A phenylalanine on a helix, flanked by a second phenylalanine and lying near a set of strands, marks this site on a DUF424 domain-containing protein from Archaea. The binder is a nanobody.

Target sequence: MSLIAKVHKKDNHTIVAVCDKALFGKLLEENDKRLDLRGDFFNGDERLVSEVGDLIRNADGVNLVGSEAVKLGVEEGVIVDDNIRKIADVPYAQAVLLHD

Starting nanobody: EVKLVESGGGLVQPGGSLRLSCAASGGFFILSDMGWYRQTPGKQRDLVADIDVDGDTNYGDSVKGRFTISRDNTKNTVYLQMNSLKPEDTAVYYCARGLFYNVRGSAEDYTYWGQGTQVTVSS

Here is the predicted structure of the unmutated complex.
């Protein structure tokens, strides 16, 4: 089981974008809503689940798309069920992680 | 602390133009999607325009070709240029800011909102 993870570093902050490998490069649409996984934001590297777990625990924020990515986020304690939404039956979640 | 301050609203005649500005504070601006929504009394907030971190734009059907969203990452500001204004554009316009690359077209996915600026298009 693999995930695609992109690390964004700006202004001393780290944001980690994660999507399921199966969703990489897709455009998710439902009615007037869309989430575009074709762009640079999710255009990262395939990594093992354990590696992605380390990245998201140490991030300042996360954006997770897909059942596998969201499950990892819950297991690692970086998101809770109230953070989870769906588009086209695909779960996604975003969170700011507390740092000094 | 994330804070959004809208400006540039007002009263304008049909066919006129206005430019709205939204000054954003707090980190992550360059990684946040920004948007403009509008609301009339008794209705939900409707998408006017949004712009993602890469500058890709999306518009509501009723404003395409008349409104232009843009962002200036050096000033942490998003703009809405409104041309050829019509009475049906009358609404409170809200600046919205996401966390990190939102679902587009979904008001529910924006975390931070300004207090709104009134735009009235009337003779």
């Amino acid at each position: 089981m693999s995930l695609i993870a992109k690390v964004h570093k700006k202004d001393n902050h780290t944001i980690v974008a994660v999507c399921d490998k199966a969703l990489f490069g897709k455009l998710l649409e439902e009615n007037d809503k869309r989430l575009d996984l074709r762009g640079d934001f999710f255009n990262g590297d395939e990594r093992l689940v354990s590696e992605v777990g380390d990245l998201i625990r140490n991030a300042d924020g996360v954006n997770l798309v897909g059942s596998e990515a969201v499950k990892l986020g819950v297991e690692e304690g970086v998101i809770v069920d109230d953070n989870i939404r769906k588009i086209a039956d695909v779960p996604y979640a975003q969170a700011v992680l507390l740092h000094d | 602390e994330v804070k959004l301050v809208e400006s540039g609203g007002g009263l304008v005649q049909p066919g006129g133009s206005l430019r709205l500005s939204c000054a954003a504070s707090g980190g992550f601006f360059i990684l946040s999607d920004m948007g403009w929504y509008r609301q009339t009394p008794g209705k939900q907030r409707d998408l006017v325009a949004d712009i993602d971190v890469d500058g890709d734009t999306n518009y509501g059907d009723s404003v395409k070709g008349r409104f232009t969203i843009s962002r200036d990452n050096t000033k942490n500001t998003v703009y809405l240029q409104m041309n050829s204004l019509k009475p049906e554009d009358t609404a409170v316009y809200y600046c919205a800011r996401g966390l990190f690359y939102n679902v587009r077209g979904s008001a529910e996915d924006y975390t931070y909102w300004g207090q709104g600026t009134q735009v009235t298009v009337s003779s």

All structures and binding changes here are computed, not measured in the lab. Numbering is sequential along each chain and follows no antibody scheme.

That phenylalanine is target F41, which joins L35 and F42 in holding the binder's Y101. The rest of CDR3 lies mostly along the target's strands, while CDR1 covers target H8, K10, H13 and I15. Each variant is compared with the parent sequence, the best design so far.

## S106V

S106 in CDR3 rests against target K33. Swapping it for valine seems to hurt predicted binding. Valine still touches only K33, so its branched side chain may constrain the loop without reaching anything new.

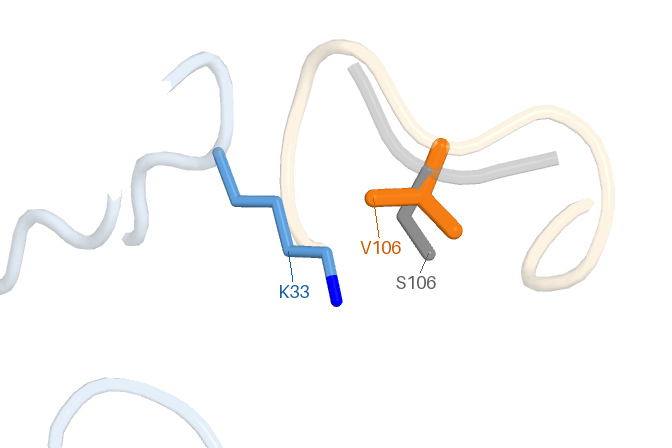
S106V beside target K33, with the old side chain gray, the new one orange and the target blue. In every panel, a dashed line is a polar contact in that particular model; the discussion ignores those that don't recur across predictions.

## F28Y, L31Y, D54I and Y112F

In CDR1, F28 touches target H13 and I15, and L31 touches target H8, K10 and I15. Binder D54 and Y112 only graze target D40 and V96, respectively. There is reason to expect weaker binding from these four swaps. Y31 keeps its partners, but Y28 loses target I15, one possible cause among several.

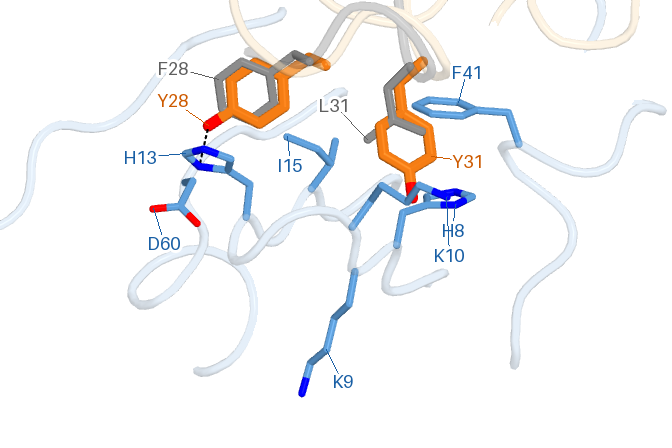
L31Y and F28Y near target H8, K10, H13 and I15.

## N102T

N102 in CDR3 brushes target R34, L35 and Q94. Threonine leaves the nanobody a weaker binder in the prediction. It brushes only Q94, but such faint contacts hardly explain the loss.

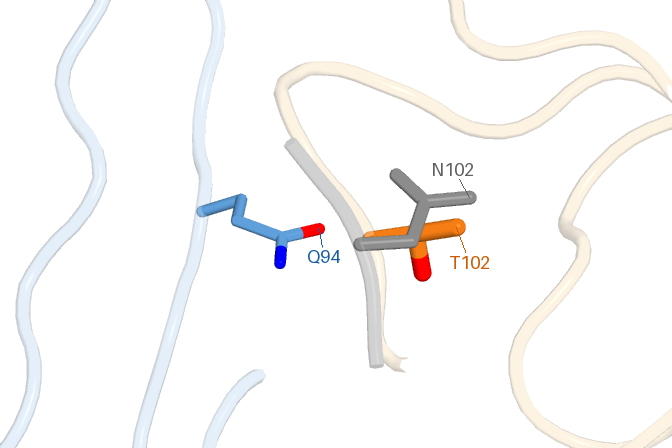
N102T beside target Q94.

## D33N

D33 in CDR1 has no consistent contact with the target. The D33N variant roughly keeps its predicted affinity. Asparagine finds no partner either, which may be why removing the charge matters little. The parent sequence is still the starting one.

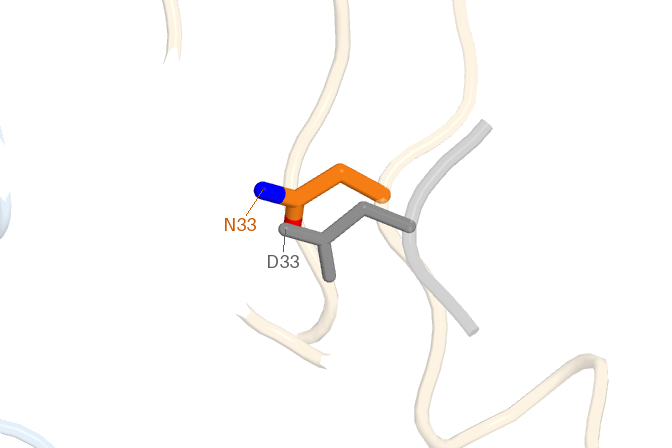
D33N, with no target residue close enough to draw.

## S106W

Tryptophan replaces the serine that lies against target K33. This swap seems to help predicted binding and enters the parent sequence. W106 touches both K33 and R85 of the target, plausibly because a broad aromatic ring suits long, positively charged side chains. CDR2 also engages, with V53 on target F41 and D54 hydrogen-bonding to the backbone of target D40.

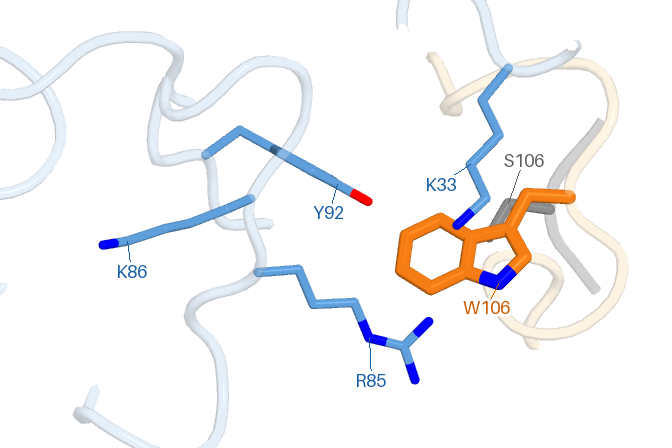
S106W among target K33, R85, K86 and Y92.

## W106L

Leucine replaces the tryptophan spanning target K33 and R85. There is reason to expect much weaker binding. L106 keeps K33 but loses R85. Taken with the valine result, this suggests that the position rewards a large, flat ring more than hydrophobicity alone.

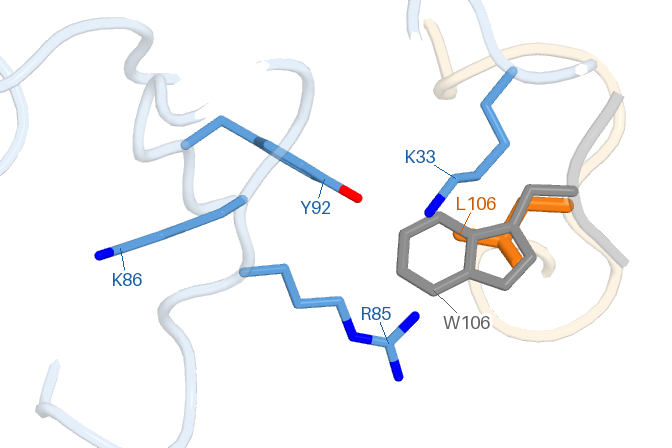
W106L among target K33, R85, K86 and Y92.

## D54G, L99P, N102V and V103R

Binder D54 and N102 hydrogen-bond to target D40 and Q94, respectively. L99 covers target Q94, A95 and V96, and V103 nestles among target K33, L35, I87 and Y92. These swaps are predicted to leave a far weaker binder. No reliable complex emerges. Proline may distort CDR3, or arginine may crowd the valine's niche, but their effects cannot be separated.

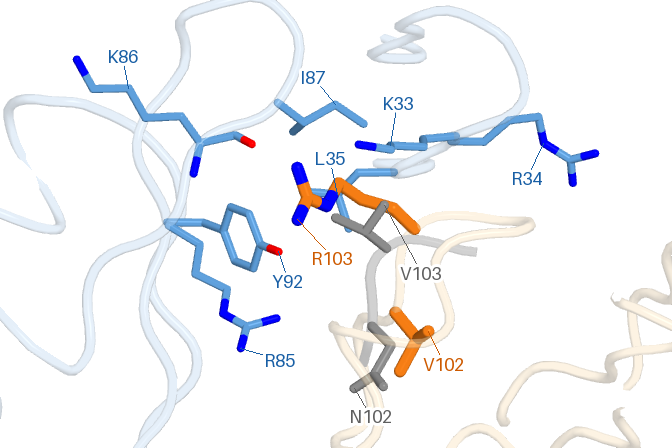
V103R and N102V laid onto the parent's pose, near target K33, L35, I87 and Y92.

## L99S

Here only L99 changes, where it lies across target Q94, A95 and V96. The serine variant loses much of its predicted affinity and cannot be placed with confidence. A small polar side chain probably cannot replace leucine's cover of this strand.

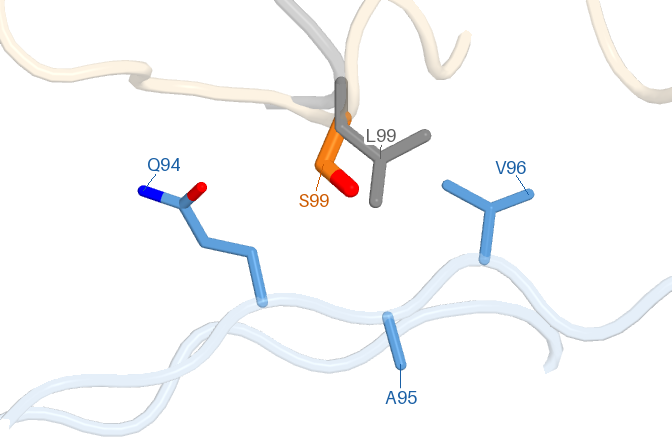
L99S beside target Q94, A95 and V96.

## G105E

G105 in CDR3 lightly touches target D32 and K33. Glutamate here seems to hurt predicted binding badly, and the pose becomes uncertain. The loop may need glycine's flexibility, or the new charge may repel target D32.

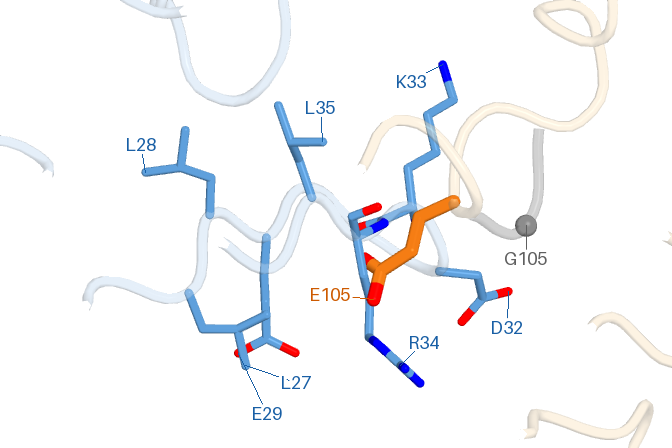
G105E laid onto the parent's pose, near target E29, D32 and K33.

## D54L

Binder D54 lies against target D40 and bonds to its backbone, although both are negatively charged. With leucine, binding is expected to be far weaker. L54 touches target F41 but loses the hydrogen bond, which is apparently worth more than relief from the repulsion.

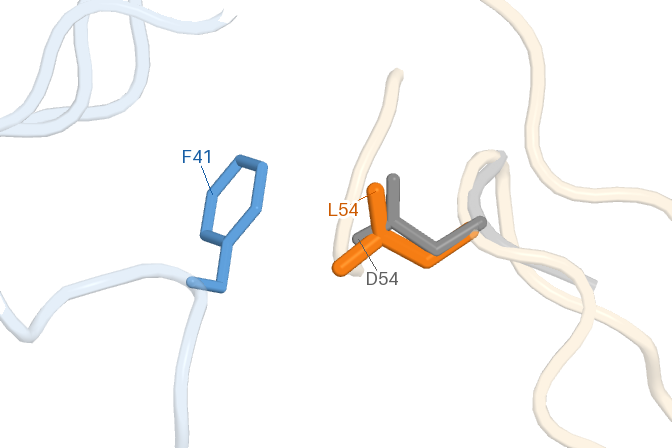
D54L beside target F41, with the old binder laid onto the new pose.

## D54G, L99I, F100P and V103R

Binder F100 contacts target I15, G61, V62, N63 and V96. D54 bonds to target D40, L99 covers target Q94 to V96, and V103 sits by target L35 and I87. This set leaves a much weaker binder by computation, with no trustworthy pose. Proline removes both a large side chain and a backbone NH, though any of the swaps could contribute.

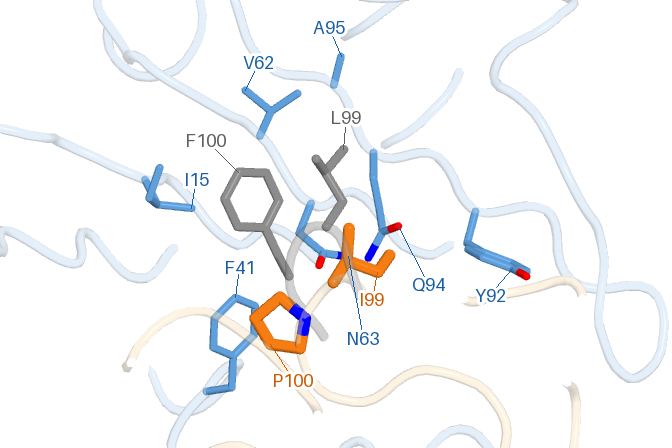
F100P and L99I laid onto the parent's pose, near target I15, V62, N63 and Q94.

## Y101F

Binder Y101 rests its ring on target L35, F41 and F42, while its hydroxyl bonds to the backbone of target D36. The Y101F variant gains predicted affinity and becomes the parent sequence. F101 keeps the ring contacts and the backbone bonds to target N63 and Q94, and now simply leans on D36. This largely nonpolar pocket may not repay the cost of stripping water from a hydroxyl.

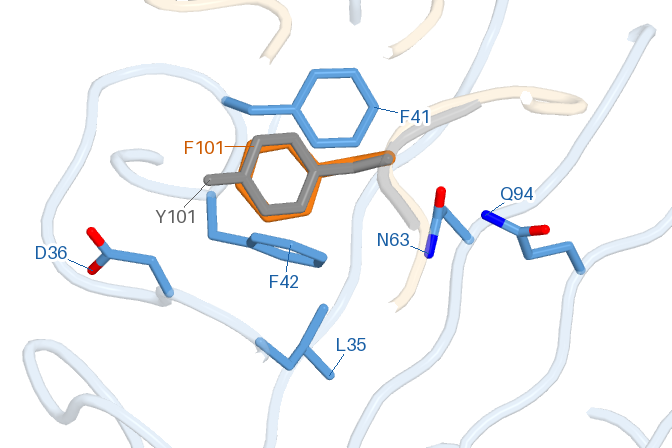
Y101F among target L35, D36, F41 and F42.

## D54N, T57V, R104F and D109G

Binder D54 touches target G39 and D40, while T57 has no regular partner. R104 pairs backbones with target R34, and D109 forms a salt bridge with target R85 and a hydrogen bond with target Y92. Together the swaps seem to hurt predicted binding severely, leaving no dependable structure. Losing the bonds of D109 is a plausible cause, untested alone.

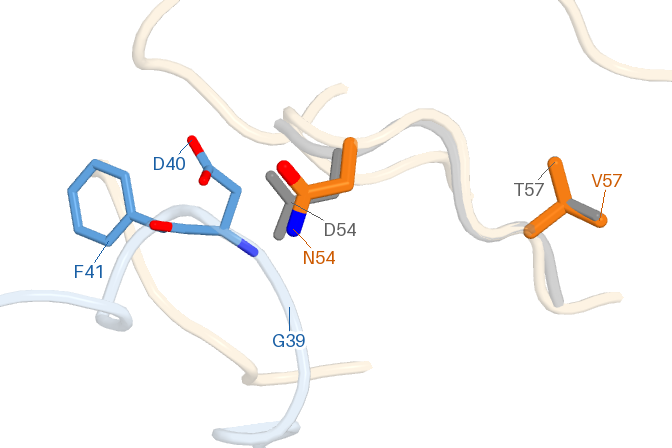
D54N and T57V laid onto the parent's pose, near target G39, D40 and F41.

## L31F, D33N, F100L and R104T

Binder L31 touches target H8, K10, I15 and F41, and D33 has no partner. F100 lies on target I15, G61, V62 and V96, and R104 holds its positive charge near that of target R34. There is reason to expect stronger binding, and all four swaps join the parent sequence.

F31 covers target H8, K10 and I15. L100 gives up target V96 but adds N63 and a backbone bond to Q94, while binder F28 reaches target D60 and V96. T104 keeps the backbone pairing, sheds the charge and adds a hydrogen bond to the backbone of R34. Any of these may help, though D33N alone made little difference earlier.

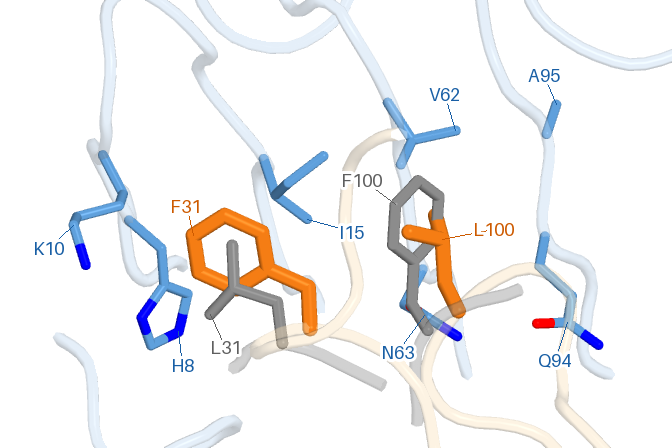
F100L and L31F near target H8, K10, I15, N63 and Q94.

## F28T, V53I, N58D and T104S

Binder F28 spans target H13, I15, D60 and V96, V53 touches target F41, and N58 and T104 both meet target R34. This variant suffers a large loss of predicted affinity. T28 retains only H13, and S104 lacks threonine's extra hydrogen bond. These losses may outweigh a new salt bridge from D58 to target R34.

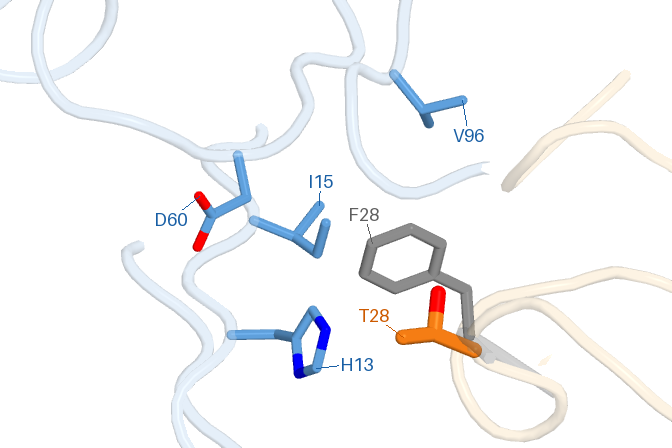
F28T near target H13, I15, D60 and V96.

## D56I

D56 in CDR2 sits near the like charge of target D36. Isoleucine seems not to matter for predicted binding and is not kept. I56 only skims D36, so the repulsion it removes is probably mild.

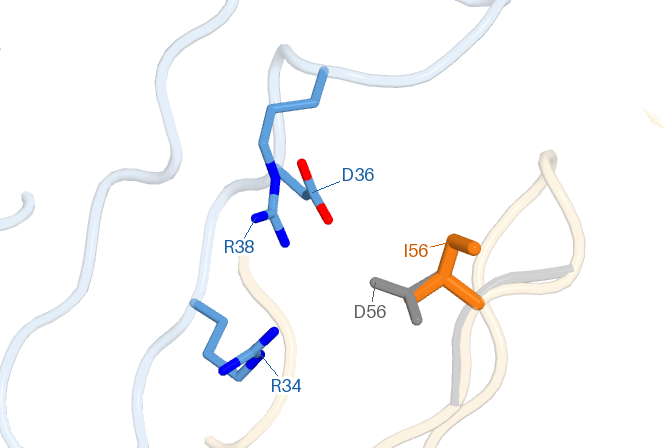
D56I near target R34, D36 and R38.

## D54N, F101Q, N102Y and G105K

Binder D54 bonds to the backbone of target D40 and F41, and F101 occupies the pocket of target L35, F41 and F42. N102 and G105 make only glancing contacts. Binding is expected to be far weaker after these swaps, and no convincing pose appears. Polar glutamine probably suits the pocket poorly, but the other swaps may share the blame.

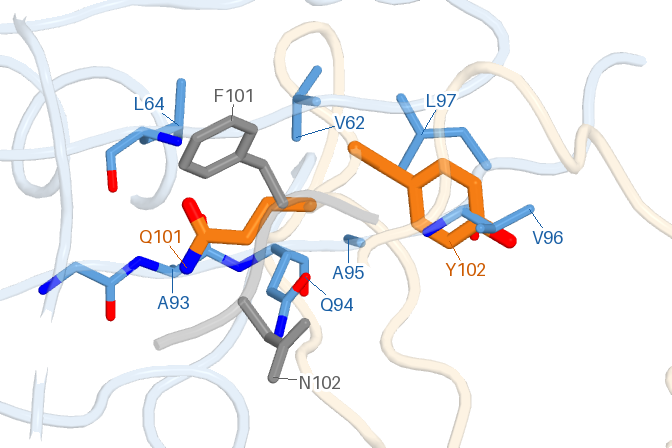
F101Q and N102Y laid onto the parent's pose, near target V62, Y92, Q94 and V96.

## What this target wants

The best design carries L31F, D33N, F100L, Y101F, R104T and S106W, and is predicted to bind far better than the start.

Final nanobody: EVKLVESGGGLVQPGGSLRLSCAASGGFFIFSNMGWYRQTPGKQRDLVADIDVDGDTNYGDSVKGRFTISRDNTKNTVYLQMNSLKPEDTAVYYCARGLLFNVTGWAEDYTYWGQGTQVTVSS

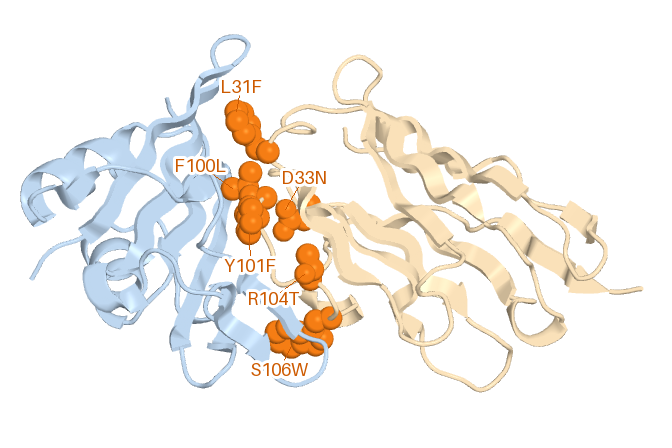
The final complex, with the target pale blue, the binder pale orange and the changed side chains as orange spheres.

The predictions favor a CDR3 with a nonpolar core: leucine at 99 over target Q94 to V96, phenylalanine at 101 against target L35, F41 and F42, and tryptophan at 106 across target K33 and R85. In CDR2, they favor aspartate at 54, bonding to the backbone of the target's helix.

Evidence from grouped swaps is less direct. It supports binder phenylalanines at 28 and 31 and leucine at 100 around target I15, a compact valine at 103, threonine at 104 along target R34, and aspartate at 109 facing target R85.

The predictions disfavor valine or leucine at binder position 106, serine at 99, threonine at 102, leucine at 54, and glutamate in place of G105. Prolines at 99 or 100 and arginine at 103 are also suspect, though they appear only in combinations.